# Designing an antibody against a PLP phosphatase

The target is a pyridoxal phosphate (PLP) phosphatase from Thomasclavelia, possibly a single domain. Its site spans helices and loops rich in charged side chains.

Target sequence: MQIIGSDFDGTITTNKVILPETRKQIKQFRDAGNIFIIVTERSPQKFKDGIKKYDIDFFDYVICANGAVTLDQQLKVIIK

Starting antibody variable domains: VH: QVQLVQSGAEVKKPGASVKVSCKASGYTFTSYRIHWVRQAPGQGLEWMGYINPLTGFIKYNEKFKGKATMTSDTSASTAYMELSSLRSDDTAVYYCARDNSYSEALAYWGQGTTVTVSS VL: DIVMTQSPSTLSASVGDRVTITCKASQSVSDMLAWYQQKPGKAPKLLISDASTLQSGVPSRFSGSGSGTEFTLTISSLQPDDFATYFCQQSRSYPSTFGQGTKLEIK

Co-folded model of the target and the binder:
């Protein structure tokens, strides 16, 4: 089992879009039993806005607000 | 067993609207996107767009923006597509389809809904 | 939009023949290409995803190959049940687009 974290703004969202191939690769990584985490400076609310804007459906967890808050796939707080 | 069951055939006059439903069962509705594909009589397949019930995001094929409106009702596990200002060249079979987890290939299809627009 | 061009448009073949259908993309679609079979009055059925991944329940006589701009669907030994129209679809770029179809007729 591997765990990978990736920045949201400017790393996952290139030119304000998520490429289908990027989404495919992340989902294949997770289907192999691995964990994909989004790490962002965004607040939880600002990140939720990004989900709707960019159709973000491929993470296991997101670490928001410089590590202060961790959310699950359903955007429920699970740490701190 | 994954199943997509669409609403029945519709006959409409030009200028009317129609709303096609696609009820999903056998899987977690919010876990997959629902795509819409049309097929005019004797013609090939044309992708119209998708809706993601999880995020609420909708991607339209630009050709159908303003013509088609996609929605979903998570509590009913149902996707909808409304076609407005119908014209005779909107006559087609309309399919809903669920993609597979990552490749956006359309693994499961509804039976199709025939919409006929005639004066 | 990425144009998907299938060849041939119509193909006649006999039971037992090896049949190849080609799909060409106007731009690279990587391996994000699917193949579908459609019989008259029925919804399309997914045969191959990701250029070469055979879907569950699809006979092993079907295979897909290719990447980038050129793809093939092969039926190694044609059966009577294989009479249908076949479509390729790219999902690399929006809008997703289908080829125009190949009608396979059994002699």
């Amino acid at each position: 089992m591997q765990i990978i974290g990736s920045d949201f703004d400017g790393t996952i969202t290139t030119n304000k879009v998520i490429l289908p191939e990027t989404r495919k690769q992340i989902k294949q990584f997770r289907d192999a039993g691995n964990i994909f985490i989004i790490v962002t400076e965004r607040s939880p609310q600002k990140f939720k806005d990004g989900i709707k804007k960019y159709d973000i459906d491929f993470f296991d967890y997101v670490i928001c607000a410089n590590g202060a808050v961790t959310l699950d796939q359903q955007l429920k707080v699970i740490i701190k | 067993q994954v199943q997509l069951v669409q609403s029945g055939a519709e006959v409409k006059k030009p200028g009317a609207s129609v709303k096609v439903s696609c009820k999903a069962s056998g899987y977690t509705f919010t876990s997959y996107r629902i795509h819409w594909v049309r097929q005019a009589p004797g013609q090939g397949l044309e992708w119209m767009g998708y809706i993601n019930p999880l995020t609420g995001f909708i991607k339209y094929n630009e050709k159908f923006k303003g013509k088609a409106t996609m929605t979903s009702d998570t509590s009913a596990s149902t996707a909808y597509m409304e076609l407005s200002s119908l014209r005779s060249d909107d006559t087609a079979v309309y399919y809903c389809a669920r993609d597979n987890s990552y490749s956006e290939a359309l693994a499961y299809w509804g039976q199709g809904t025939t919409v006929t627009v005639s004066s | 939009d990425i144009v998907m061009t299938q060849s041939p448009s119509t193909l006649s073949a006999s039971v037992g023949d090896r049949v190849t259908i080609t799909c060409k993309a106007s731009q690279s679609v990587s391996d994000m290409l699917a193949w579908y079979q459609q019989k008259p009055g029925k919804a399309p059925k997914l045969l191959i995803s990701d250029a070469s991944t055979l879907q569950s329940g699809v006979p092993s006589r079907f295979s897909g190959s290719g990447s980038g701009t050129e793809f093939t669907l092969t039926i190694s030994s044609l059966q009577p049940d294989d009479f249908a129209t076949y479509f390729c679809q790219q999902s690399r770029s929006y809008p997703s687009t289908f080829g125009q179809g190949t009608k396979l007729e059994i002699k």

Every structure and effect described here comes from computational prediction, not measurement. Antibody residues are labelled heavy or light, and numbering is sequential along each chain. Each mutant is made from and compared with the best design so far, and replacements carry forward only where stated.

## Mutant 1

Heavy Thr55 touches target Ile51 and hydrogen-bonds to target Asp55; light Met32 lies against target Pro20, Glu21 and Lys24. What follows from changing heavy threonine 55 to valine and light methionine 32 to phenylalanine?

Result: The modelled interface is about as good as before. Valine touches target Ile51 and Lys52 without the hydrogen bond, and phenylalanine covers target Pro20 and Lys24. Gains and losses may cancel.

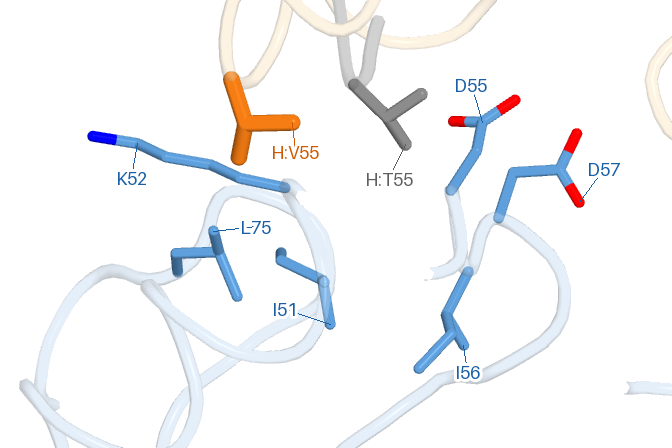
Heavy threonine 55 (gray) to valine (orange), with target residues including Ile51, Lys52 and Asp55 (blue). These views use one predicted model apiece and draw its polar contacts as dashes; the text follows the consensus of the predictions, so the two can differ.

## Mutant 2

Heavy Asn100 has no consistent target contact, while light Asp31 forms a salt bridge with target Lys24. What about heavy asparagine 100 to glycine with light aspartate 31 to asparagine?

Result: The pair is computed to be unfavorable. No reliable pose emerges; lost charge or a looser loop could be responsible.

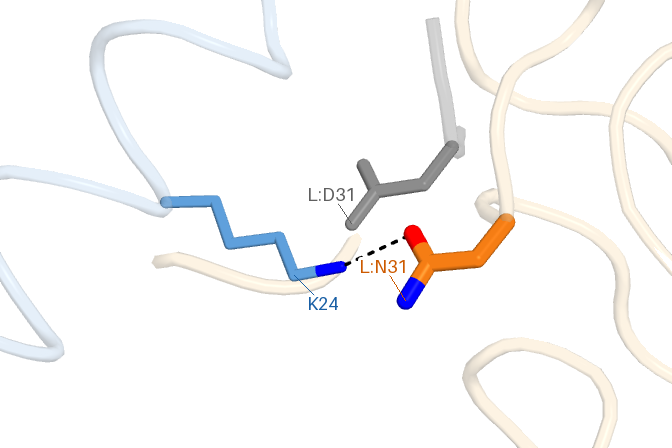
Light aspartate 31 to asparagine, beside target Lys24.

## Mutant 3

Heavy Arg33 bridges to target Asp55 and Asp57, and heavy Thr55 also bonds to the former. How does heavy arginine 33 to proline fare with heavy threonine 55 to methionine?

Result: The modelled interface deteriorates sharply. The antibody's placement is uncertain, plausibly because neither new side chain suits these aspartates.

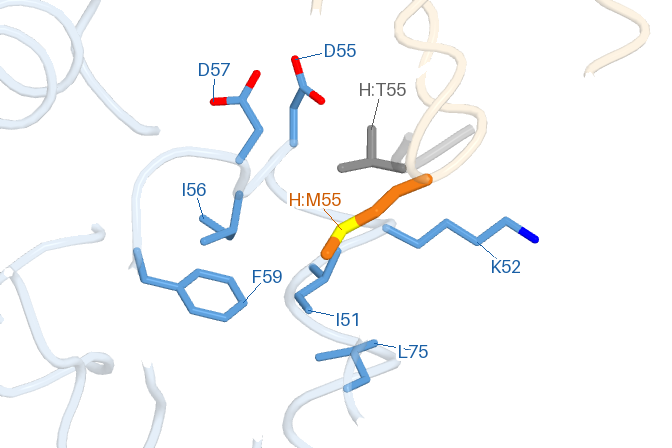
Heavy threonine 55 to methionine, overlaid on the earlier pose near target Ile51 and Asp55.

## Mutant 4

Heavy Thr55 bonds to target Asp55, and light Arg92 pairs with target Glu21. What comes of heavy threonine 55 to valine plus light arginine 92 to serine?

Result: This combination is computed to be strongly unfavorable. It yields no dependable pose, perhaps because two separate polar anchors go at once.

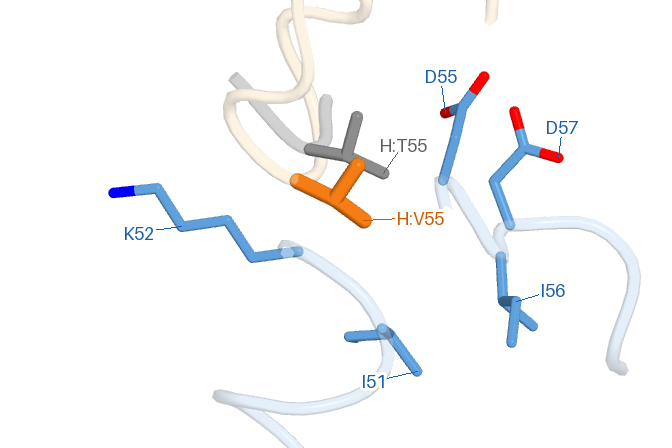
Heavy threonine 55 to valine, near target Ile51 and Asp55.

## Mutant 5

Heavy Tyr102 rests on target Lys24, Lys27, Gln28 and Asp31; light Arg92 bridges to target Glu21. What about heavy tyrosine 102 to threonine with light arginine 92 to leucine?

Result: The modelled interface holds roughly level. Threonine retains target Gln28 and Asp31, while leucine only grazes target Pro20 and Glu21. New heavy-chain contacts with target Gln74 may compensate.

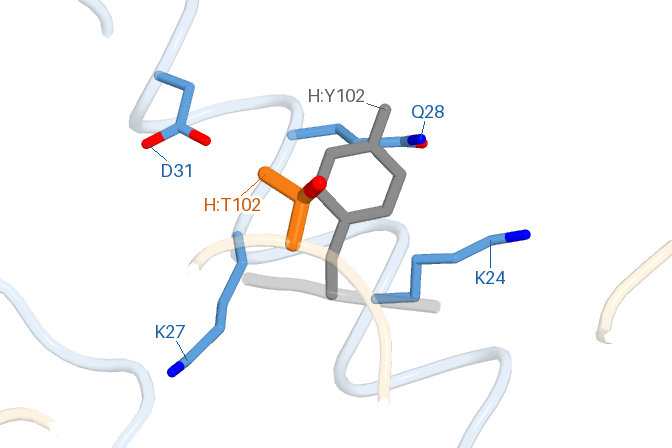
Heavy tyrosine 102 to threonine, with target Lys24, Lys27, Gln28 and Asp31.

## Mutant 6

Heavy Phe57 touches target Lys53 and Asp55; light Met32 touches target Pro20, Glu21 and Lys24. What do heavy phenylalanine 57 to asparagine and light methionine 32 to phenylalanine do?

Result: The modelled interface improves, and both replacements carry forward. Asparagine hydrogen-bonds to the target Lys52 backbone, while phenylalanine keeps methionine's partners. The added bond, the more rigid ring or both may help.

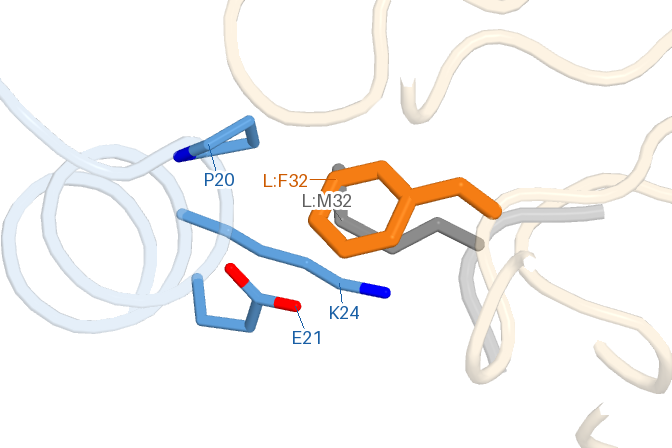
Light methionine 32 to phenylalanine, with target Pro20, Glu21 and Lys24.

## Mutant 7

Heavy Asn100 still lacks a regular target partner. What does heavy asparagine 100 to glycine do alone?

Result: The replacement is computed to be unfavorable. Glycine has no regular partner either, so contacts offer no explanation; it may make the loop too flexible.

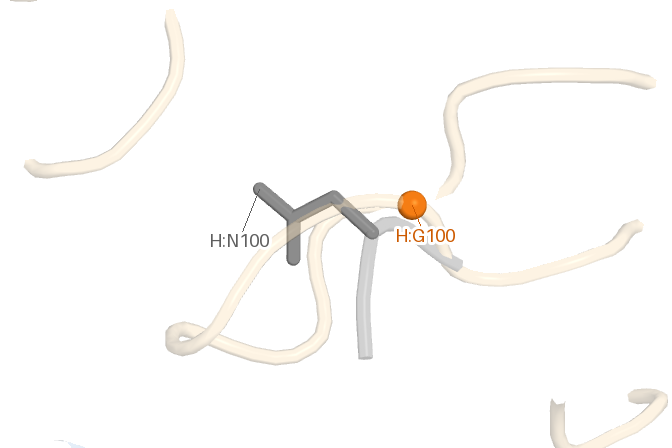
Heavy asparagine 100 to glycine, with no target residue nearby.

## Mutant 8

Heavy Thr55 now touches target Ile51, Asp55 and Asp57, still hydrogen-bonding to target Asp55. How does heavy threonine 55 to valine fare by itself?

Result: The modelled interface deteriorates greatly. Valine touches only target Ile51. It is similar in size to threonine, so the missing hydroxyl is the likely cause.

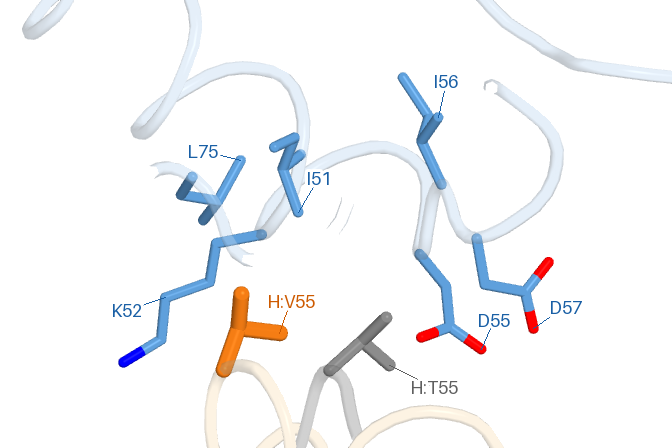
Heavy threonine 55 to valine, with target Ile51, Asp55 and Asp57.

## Mutant 9

Neither heavy Asn100 nor heavy Glu104 consistently contacts the target in the best design so far. What follows from heavy asparagine 100 to glycine with heavy glutamate 104 to aspartate?

Result: Together they are computed to be highly unfavorable. The pose is unreliable, possibly because their shared loop changes shape.

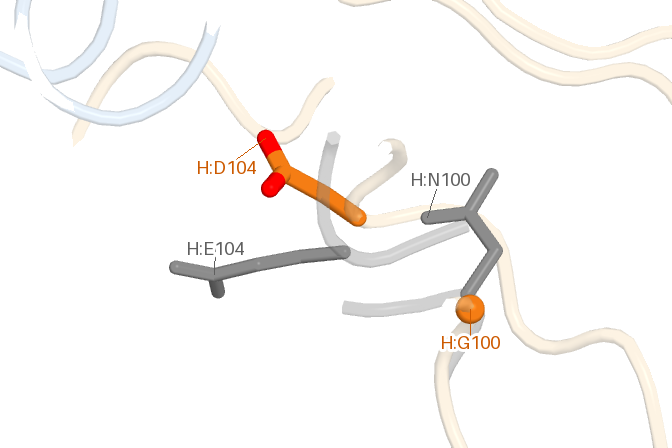
Heavy asparagine 100 to glycine and glutamate 104 to aspartate, overlaid on the earlier pose.

## Mutant 10

Heavy Ser31, like heavy Glu104, has no lasting target contact. What about heavy serine 31 to arginine with heavy glutamate 104 to aspartate?

Result: The pair is computed to be favorable, and both are kept. Neither new residue steadily touches the target, but heavy Ser101 gains a backbone hydrogen bond with target Arg23, suggesting an indirect effect.

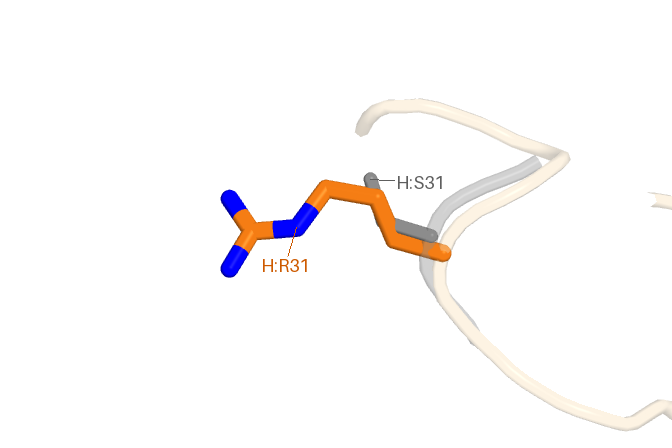
Heavy serine 31 to arginine, with no target residue nearby.

## Mutant 11

Heavy Thr55 retains its contacts with target Ile51, Asp55 and Asp57. What does heavy threonine 55 to valine do in this background?

Result: The modelled interface deteriorates severely. The pose shifts and valine meets target Ile51 and Lys52, again suggesting that this position needs a hydrogen bond.

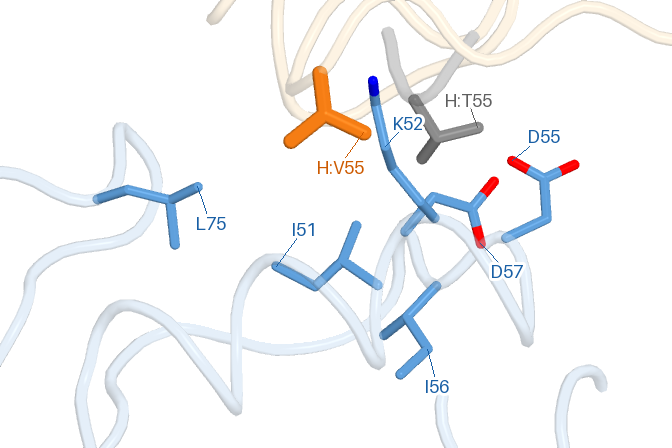
Heavy threonine 55 to valine, near target Ile51, Lys52 and Asp55.

## Mutant 12

Heavy Arg33 bridges to target Asp55, and heavy Asn57 bonds to the target Lys52 backbone. What comes of heavy arginine 33 to aspartate with heavy asparagine 57 to phenylalanine?

Result: The change is computed to be very unfavorable, leaving no trustworthy pose. Aspartate probably repels target Asp55, and phenylalanine cannot supply asparagine's bond.

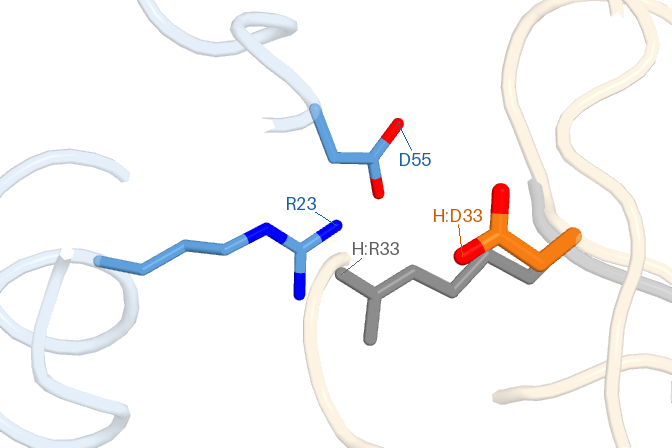
Heavy arginine 33 to aspartate, overlaid on the earlier pose near target Arg23 and Asp55.

## Mutant 13

Heavy Asn100 remains without a steady target partner. How does heavy asparagine 100 to glycine fare now?

Result: The modelled interface deteriorates steeply, and the antibody cannot be placed reliably. Asparagine may support the loop that presents heavy Ser101 and Tyr102.

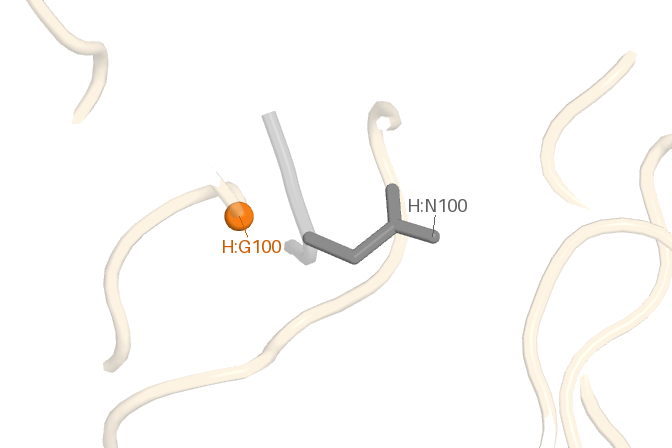
Heavy asparagine 100 to glycine, with no target residue in range.

## Mutant 14

Light Arg92 lies against target Pro20 and forms a salt bridge with target Glu21. What about light arginine 92 to asparagine?

Result: This is computed to be strongly unfavorable, with an uncertain pose. Since leucine is tolerated in mutant 5, alongside another replacement, lost nonpolar bulk may matter as well as charge.

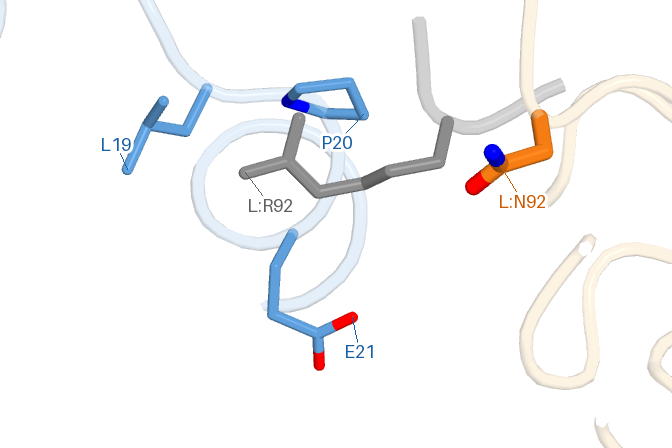
Light arginine 92 to asparagine, with target Leu19, Pro20 and Glu21.

## Mutant 15

Heavy Arg33 pairs with target Asp55, and light Asp50 with target Lys24. What do heavy arginine 33 to lysine and light aspartate 50 to leucine do?

Result: The modelled interface deteriorates. Lysine sits near the like-charged target Lys27, and leucine merely touches target Lys24. Either lost salt bridge could account for the decline.

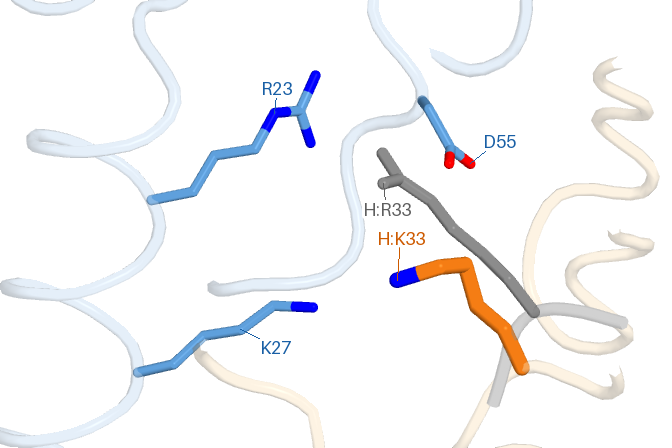
Heavy arginine 33 to lysine, with target Arg23, Lys27 and Asp55.

## Mutant 16

Heavy Ser101 makes a backbone hydrogen bond with target Arg23. What follows from heavy serine 101 to glutamate?

Result: The replacement is computed to be unfavorable. The bond disappears and glutamate approaches target Asp31, which likely repels it.

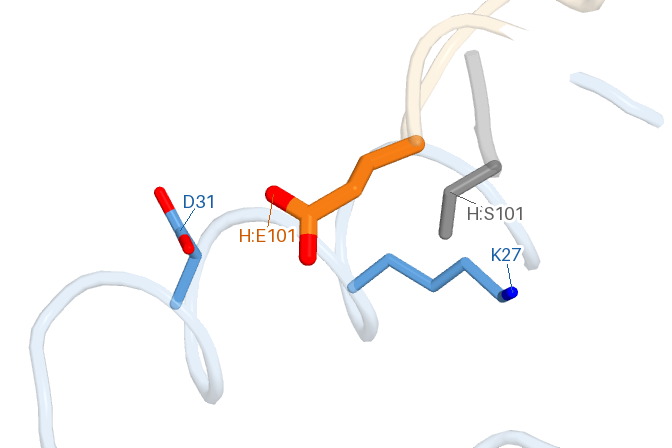
Heavy serine 101 to glutamate, near target Lys27 and Asp31.

## Mutant 17

Heavy Thr55 sits against target Ile51, Asp55 and Asp57. What does heavy threonine 55 to aspartate do?

Result: The modelled interface deteriorates greatly. No convincing pose remains, probably because a negative charge now faces two target aspartates.

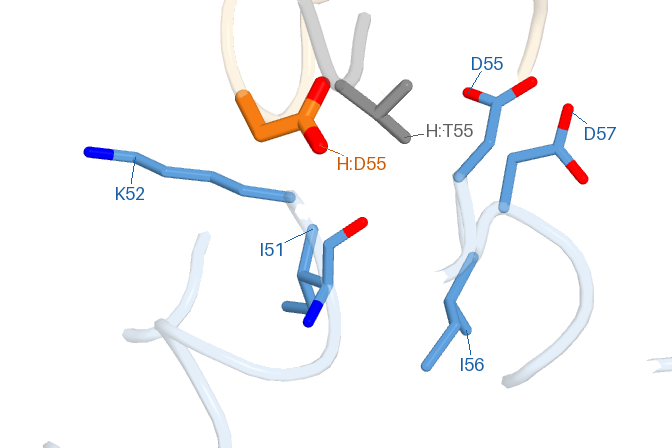
Heavy threonine 55 to aspartate, with target Ile51, Asp55 and Asp57.

## Mutant 18

Heavy Thr55 hydrogen-bonds to target Asp55 and touches target Ile51 and Asp57. What does heavy threonine 55 to tyrosine do?

Result: The modelled interface improves, and the replacement is kept. Tyrosine lies against target Ile51, Phe59 and Leu75 and hydrogen-bonds to the target Gln73 backbone. Heavy Tyr50 regains a bond to target Asp55, and heavy Arg33 its bridge to target Asp57. The likely advantage is reaching a hydrophobic patch while still offering a hydroxyl.

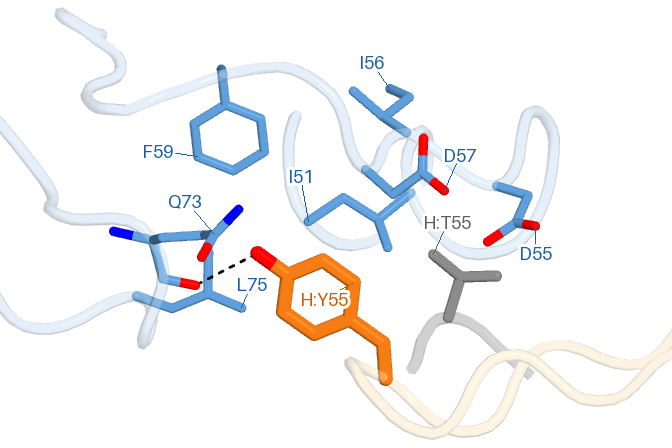
Heavy threonine 55 to tyrosine, with target Ile51, Phe59, Gln73 and Leu75.

## What the predictions favor

Mutant 18 is the best design overall, with a confidently modelled interface that improves greatly on the start. It carries heavy Arg31, Tyr55, Asn57 and Asp104, plus light Phe32.

Final sequence: VH: QVQLVQSGAEVKKPGASVKVSCKASGYTFTRYRIHWVRQAPGQGLEWMGYINPLYGNIKYNEKFKGKATMTSDTSASTAYMELSSLRSDDTAVYYCARDNSYSDALAYWGQGTTVTVSS VL: DIVMTQSPSTLSASVGDRVTITCKASQSVSDFLAWYQQKPGKAPKLLISDASTLQSGVPSRFSGSGSGTEFTLTISSLQPDDFATYFCQQSRSYPSTFGQGTKLEIK

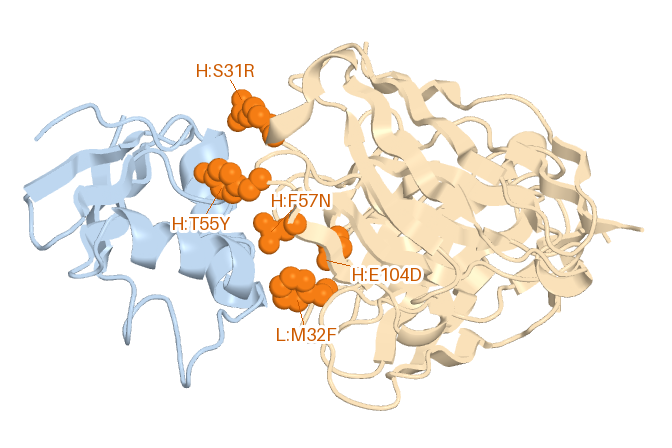
The final complex, with the target pale blue, the antibody pale orange and changed side chains as orange spheres.

Around target Asp55 and Asp57, the predictions favor positive charge and hydrogen-bond donors: heavy Arg33, Tyr50 and Asn52, with heavy Asn57 bonding to nearby target backbone. Heavy position 55 does best with an uncharged hydroxyl side chain, especially tyrosine, which reaches target Phe59 and Leu75.

Along the helix from target Pro20 to Asp31, the favored design pairs light Asp31 and Asp50 with target Lys24, and the long light Arg92 with target Glu21. Light Phe32 and heavy Tyr102 supply aromatic packing. Heavy Asn57 with light Phe32, and heavy Arg31 with Asp104, are supported only as pairs.

The predictions argue against acidic residues at heavy 55 and 101, and probably heavy 33. They also disfavor valine at heavy 55, short polar side chains at light 92, and glycine at heavy 100, even though that position makes no steady contact with the target.